Client: The target is nicotinate-nucleotide adenylyltransferase from Zhouia amylolytica: MKTFIFGLVFLGFTNLTAAQEVIASVNYDNSSFKSELTTPLKNSEYLSNFDTKNVSEVISDFQKYVANYDLANAKIYTSEDPSIYHISFSEGNNRVEATYNQEGALISCIEKYENVRLPLTISSKIARQYPDWEFNKVHCTIKYVKNSDAIIAYEVAIKKDSKRKTVKYTL

My starting design is an 81-residue minibinder: MSPEELLEALADRIAEFVKSGRPPSRVKIDIDGVTVFIQSDGDDVVVEAFDAEGDVIFVLRAPKDKAGDPANWELVYAARQ

Co-folded model of the target and the binder:
């Protein structure tokens, strides 16, 4: 009787853990991906938020890799249970935290980039507003949730002699 | 000022930028108030030229390893005359 009770509690715990989150990390190689980009695009809703006016080529290439990630053939994939997949993609200091459903559709995405090309509209504003300042660093943050517009924000560290300032631009 | 004239005026600054691998920087050319930004975009270098009002005049792009020769630069954008 006591052994039966212990076994029942163990089965209860395993049943409560069904449909768990799966976590993985992927190193992105931009040069390798560019040469292999021949598949039809996936996650077009996500990709439709972006163009050459709001993101650099570095960002666009990384986003296409994330959008077309072959979740079904990843080693961490399971078709047996419903799961959500949290995948951290990285290249140098650039990082994308993507959440996929079991069908490979992007549910959400948080992206962080360093020292990427600024949109021309932002460069123009800086040229007008800060004529004698030079760039120190550029950060881009992108937040996406399925069925919503993406939020794209740039933070530009500028300097002039010993003065430092960070200017923020949300597109 | 023509794109070729700008690239010749910036030749040393472009070479230093490509050699250093620095993040985006600003270079001001003392010709009629033209402001120039030199930026990286992956393996490319991008040159953006702005007038005194901050409006874009033109944008040029070249591969970093070929940026020393004006002939390798592509005019990506030009404002109407």
């Amino acid at each position: 009787m006591k052994t039966f009770i212990f076994g029942l509690v163990f089965l209860g715990f395993t049943n409560l853990t069904a449909a768990q989150e799966v976590i993985a990390s992927v190193n992105y190689d931009n040069s390798s991906f560019k040469s292999e980009l021949t598949t039809p695009l996936k996650n077009s809703e996500y990709l439709s938020n972006f163009d050459t006016k709001n993101v650099s080529e570095v960002i666009s290439d990384f986003q296409k890799y994330v959008a077309n990630y072959d979740l079904a053939n990843a080693k961490i994939y399971t078709s047996e249970d419903p799961s959500i997949y949290h995948i951290s993609f990285s290249e140098g200091n650039n990082r994308v935290e993507a959440t996929y459903n079991q069908e490979g559709a992007l549910i959400s995405c948080i992206e962080k980039y360093e020292n990427v090309r600024l949109p021309l509209t932002i460069s123009s504003k800086i040229a007008r507003q800060y004529p004698d300042w030079e760039f120190n660093k550029v950060h881009c943050t992108i937040k996406y949730v399925k069925n919503s517009d993406a939020i794209i924000a740039y933070e530009v560290a500028i300097k002039k002699d010993s003065k430092r300032k960070t200017v923020k631009y949300t597109l | 000022m023509s794109p070729e004239e700008l690239l010749e005026a910036l030749a040393d600054r472009i070479a230093e930028f490509v050699k250093s691998g620095r993040p985006p920087s600003r270079v001001k050319i003392d010709i009629d108030g033209v402001t120039v930004f030199i930026q990286s975009d992956g393996d490319d270098v991008v040159v953006e030229a702005f007038d005194a009002e901050g409006d874009v005049i033109f944008v040029l792009r070249a591969p970093k390893d070929k940026a020393g020769d004006p002939a390798n630069w592509e005019l990506v954008y030009a404002a109407r005359q």

How does it sit?

Consultant: All structures and binding effects here are computed, not measured. The binder lays its sheet across a target helix, with Phe37 and Phe50 together covering target Leu120, Ser123, Ala127 and neighbouring Phe135. Binder Gln39 and Glu48 hydrogen-bond to target Ser123, while binder Asp41 forms a salt bridge with target Arg117.

Client: Taking that as the baseline, does E53D improve binding?

Consultant: No, predicted binding worsens. Binder Glu53, in a loop, hydrogen-bonds through its backbone to target Arg128. Aspartate hardly meets that residue, and binder Gln39 also loses its bond to target Ser123.

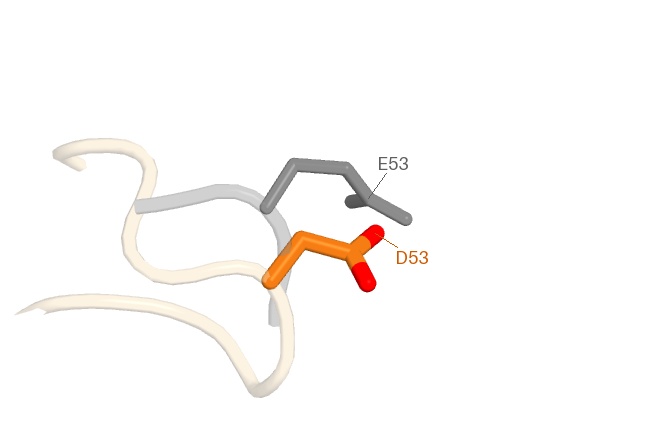
E53D, with the old side chain gray and the new orange; target residues, blue in other close-ups, are too distant to appear. Dashes in these pictures mark polar contacts in a single prediction; the discussion ignores those that don't recur across predictions.

Client: What is the impact of R26F+Q39H+E48L on binding strength?

Consultant: Predicted strength falls sharply, and no reliable pose emerges. Both binder side chains that bonded to target Ser123 are replaced, a plausible cause, though the three swaps cannot be separated.

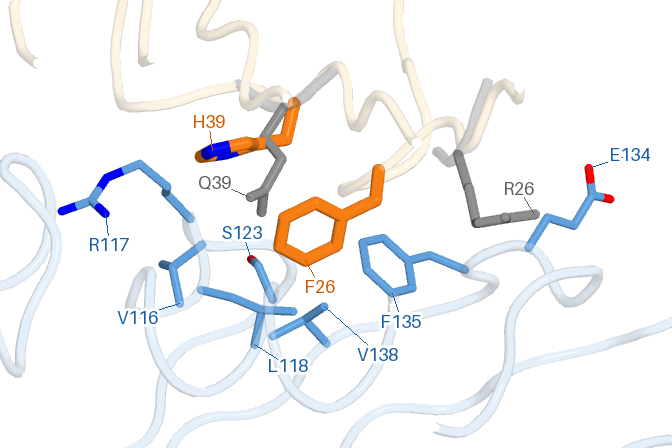
R26F and Q39H overlaid on the baseline pose, near target Arg117, Ser123 and Glu134.

Client: Would E48D+F50W+V59F compromise the binder's hold?

Consultant: Yes, severely, in the prediction, which cannot place the binder with confidence. All three original strand residues touch target Leu120, so a shorter acid and two bulkier rings may spoil that fit.

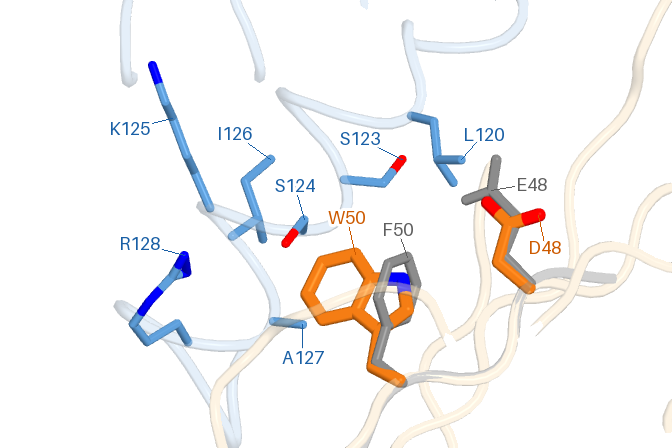
F50W and E48D overlaid on the baseline pose, near target Leu120, Ser123 and Ala127.

Client: What follows from F37E+D55N?

Consultant: Decline, predicted to be steep, with no dependable pose. Binder Asp55 only grazed the target, whereas Phe37 lay against target Ile126, Ala127 and Phe135. Putting a charge on that greasy patch is the likelier problem.

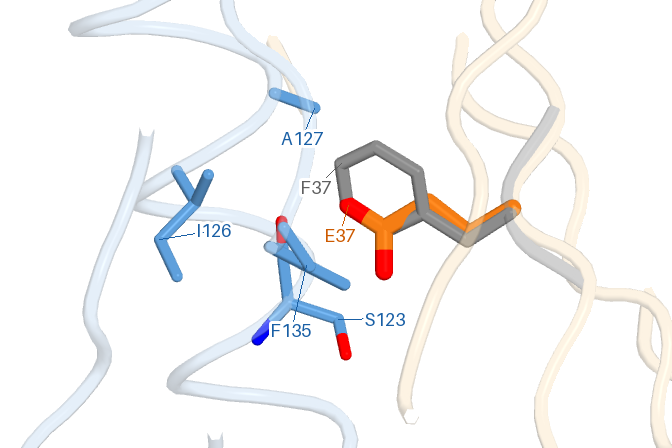
F37E overlaid on the baseline pose, facing target Ile126, Ala127 and Phe135.

Client: Does F50S+G54W improve binding?

Consultant: No, modelled binding is far worse and the placement uncertain. Serine removes the ring covering the target helix, while tryptophan may distort the loop where binder Gly54 bonded to target Ser124. Either could be responsible.

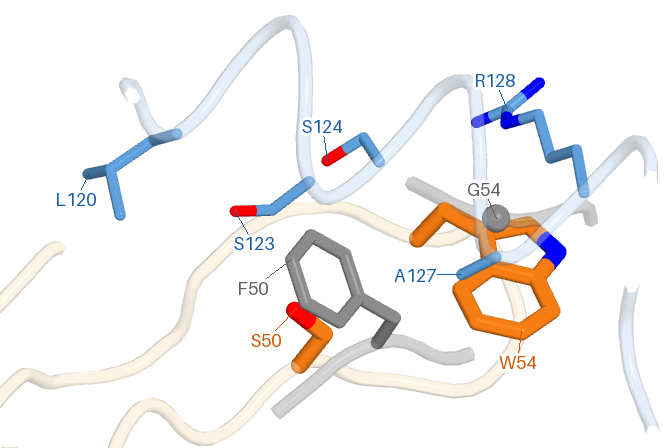
G54W and F50S beside target Leu120, Ser124 and Ala127.

Client: How does R26W+K28R+E53Y affect binding strength?

Consultant: Predicted strength increases, making this the baseline. Binder Trp26 rests on target Phe135, where arginine met Glu134. Binder Arg28 lies against target Pro131 and bonds to the Tyr130 backbone, a loop lysine only brushed. Binder Tyr53 keeps the backbone bond to target Arg128. This variant alone cannot divide the credit.

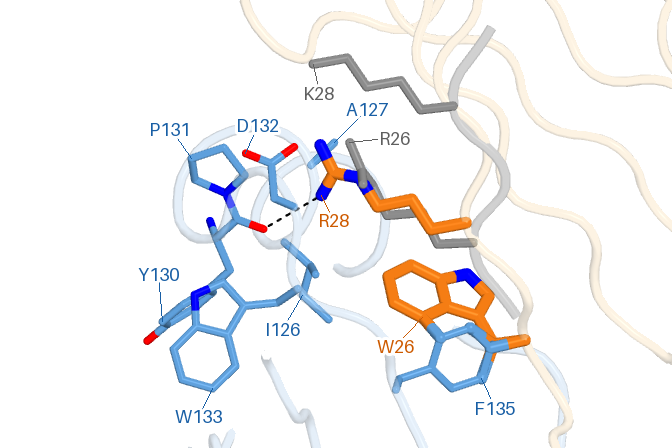
R26W and K28R near target Tyr130, Pro131 and Phe135, with the old binder overlaid on the new pose.

Client: Would W26R compromise the hold?

Consultant: Yes, it is expected to loosen. Arginine still touches target Phe135, adding Leu118 and a bond to Ser123, but binder Gln39 loses its own Ser123 bond and binder Pro23 leaves target Asn115. This reversal suggests tryptophan contributes to the previous gain.

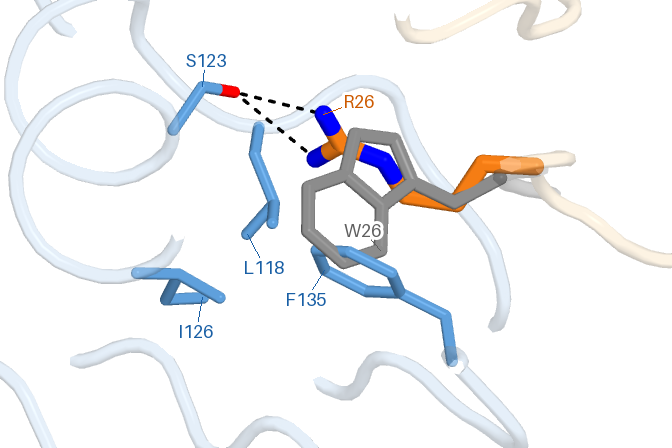
W26R with target Leu118, Ser123 and Phe135.

Client: A verdict on D44S+V56P?

Consultant: Improvement, as predicted binding goes, and this becomes the baseline. Binder Ser44 removes a negative charge near target Glu57. Binder Pro56 keeps valine's contact with target Leu120 and may stiffen its loop. Either could help, although binder Pro23 loses target Asn115.

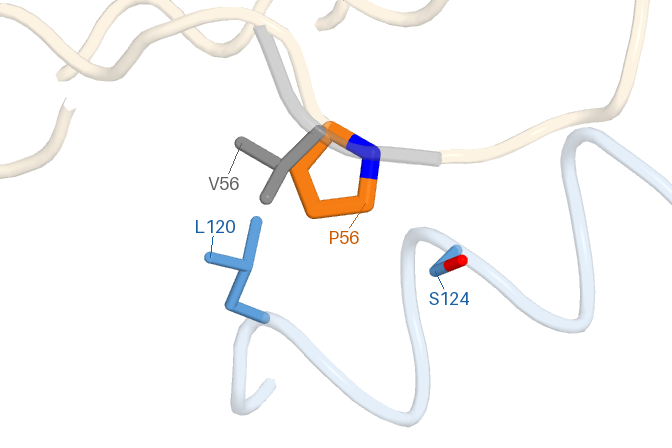
V56P beside target Leu120 and Ser124.

Client: Does S25V improve binding?

Consultant: No, it is predicted to be roughly neutral, so the baseline stays. Valine settles against target Asn115, which serine skimmed, and binder Trp26 reaches target Leu118, but the added contacts bring no evident benefit.

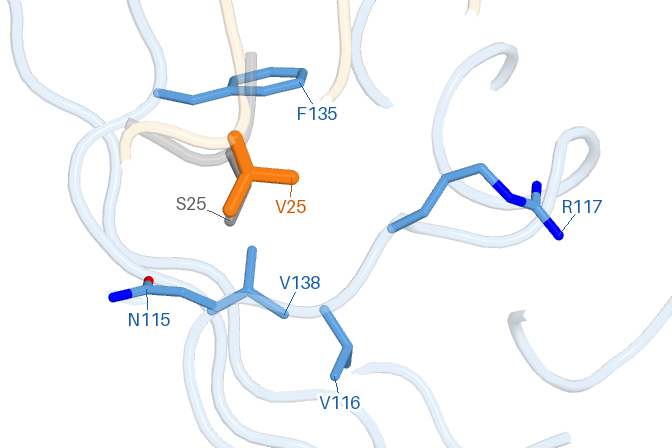
S25V near target Asn115, Val116 and Phe135.

Client: What does R28A+E48L do to binding strength?

Consultant: Computed strength drops greatly. Alanine gives up the bond to target Tyr130, and leucine the bond to target Ser123. Binder Gln39 also loses Ser123, and binder Val46 leaves target Arg117. Neither swap can be blamed alone.

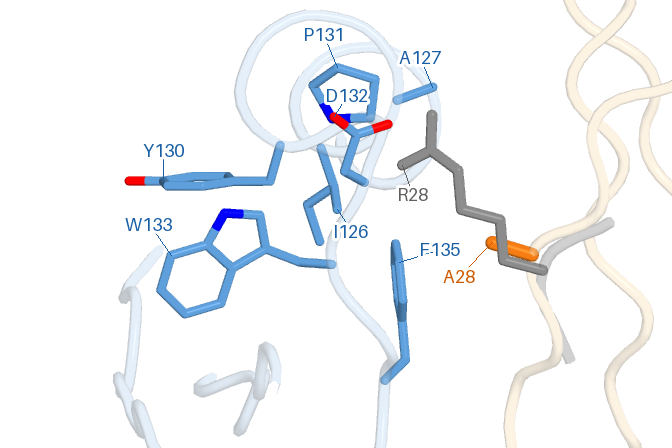
R28A near target Tyr130, Pro131 and Trp133.

Client: Would R61Y compromise the hold?

Consultant: Unlikely; the predicted hold stays about the same, and the baseline stands. Tyrosine makes no lasting contact. Binder Arg61 paired with target Glu57 but sat near target Arg117, so attraction and repulsion may have cancelled.

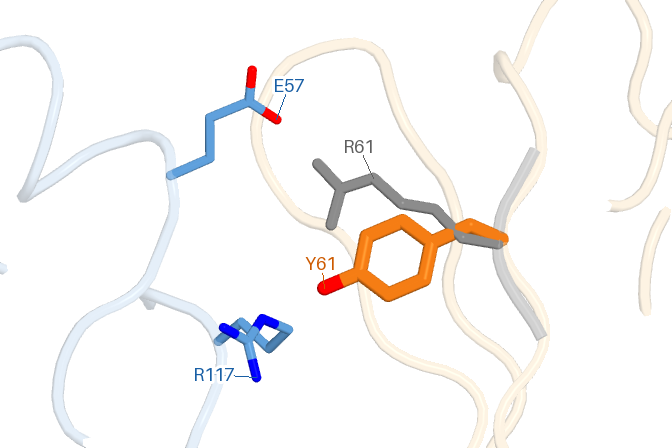
R61Y with target Glu57 and Arg117.

Client: How would you sum up R28H?

Consultant: Neutral, in the prediction, so arginine stays. Histidine still rests on target Pro131 and bonds to its backbone instead of Tyr130's, apparently a fair exchange.

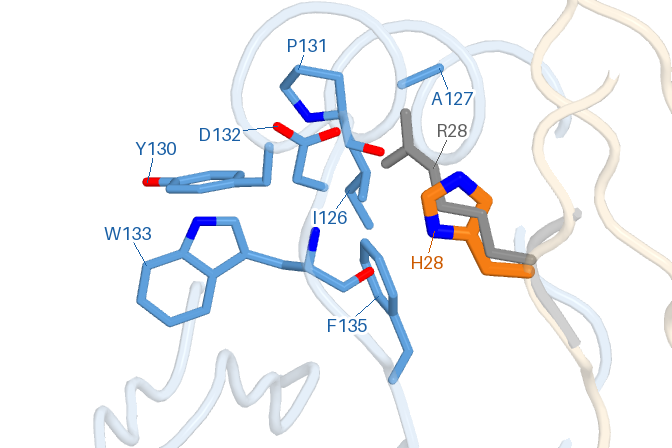
R28H beside target Tyr130 and Pro131.

Client: Does G42Y+F50Y improve binding?

Consultant: No, predicted binding is much worse. Binder Tyr42 reaches target Asn30 and Asp61, beyond glycine's range, and binder Tyr50 adds a bond to target Ser123. However, binder Gln39 loses that partner, and binder Asp41 loses its bond to target Val58. The new contacts may displace more useful ones.

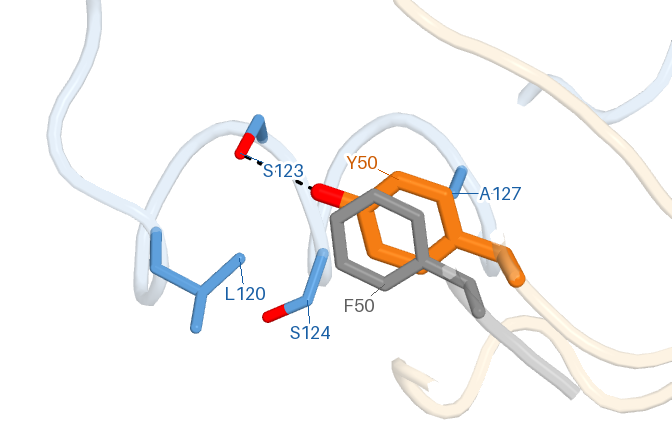
F50Y against target Leu120, Ser123, Ser124 and Ala127.

Client: What is the impact of W26I?

Consultant: Predicted binding strengthens, and this becomes the baseline. Isoleucine keeps target Phe135 and adds Leu118. Arginine reached both yet fared worse than tryptophan, so compact, nonpolar character probably matters more than contact alone.

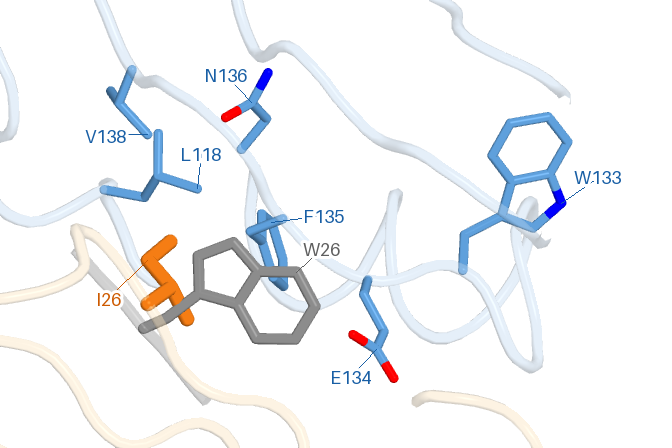
W26I with target Leu118 and Phe135.

Client: Would D41P+E48D compromise the hold?

Consultant: Yes, a large loss is expected. Proline forfeits binder Asp41's salt bridge to target Arg117 and its bonds to the target Glu57 and Val58 backbone. Binder Asp48 picks up Arg117, but both it and binder Gln39 lose target Ser123. Fresh contacts with target Asn136 apparently cannot compensate.

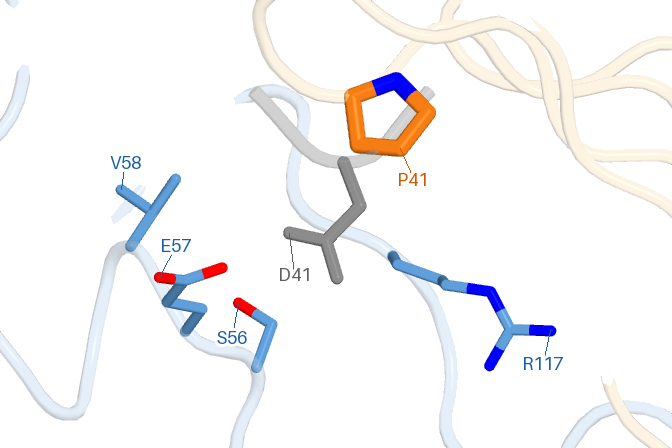
D41P near target Glu57, Val58 and Arg117.

Client: And R28H+F37L+S40T?

Consultant: Decline, a large one by prediction. Binder Leu37 keeps target Phe135 but leaves the helix, and binder Gln39 loses target Ser123. Binder His28 shifts to target Trp133, while position 40 remains marginal. Since R28H alone was neutral, I suspect F37L, though it is not isolated.

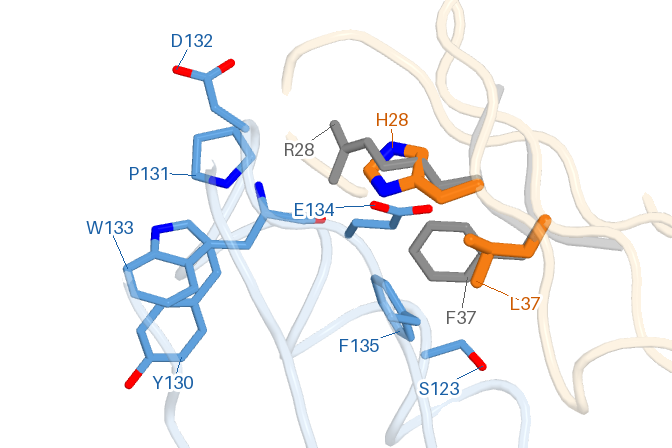
R28H and F37L near target Ser123, Trp133 and Phe135.

Client: Which design comes out best overall?

Consultant: The one carrying R26I+K28R+D44S+E53Y+V56P, predicted to bind far better than the start, with a confidently modelled interface: MSPEELLEALADRIAEFVKSGRPPSIVRIDIDGVTVFIQSDGDSVVVEAFDAYGDPIFVLRAPKDKAGDPANWELVYAARQ

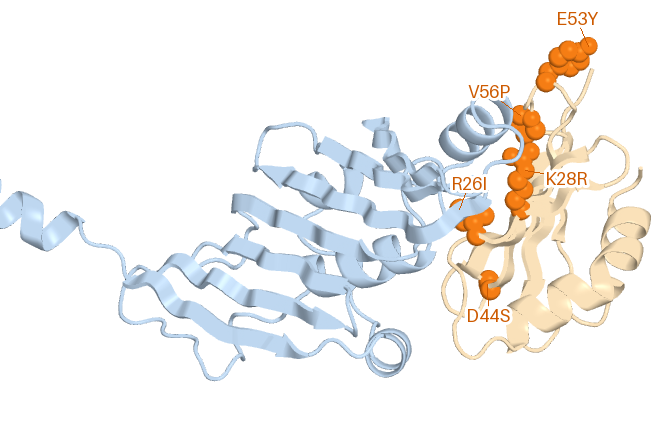
The final complex, target pale blue and binder pale orange, with side chains changed from the start as orange spheres.

Client: So what does this target want from a binder?

Consultant: The predictions favor a nonpolar centre: binder Phe37 and Phe50 on the target helix, and Ile26 against target Leu118 and Phe135. Around it, they favor binder Gln39 and Glu48 bonding to target Ser123, Asp41 pairing with target Arg117, and arginine or histidine at binder position 28 reaching the target's loop backbone. An uncharged binder residue 44 and proline at 56 are favored as a pair, while positions 25 and 61 show some tolerance.

They argue against arginine at binder position 26, aspartate at 53, and replacing the central phenylalanines or Glu48, though those last were only changed alongside other swaps. Watch the bond from binder Gln39 to target Ser123: it repeatedly disappears in variants predicted to bind worse, even those gaining contacts elsewhere.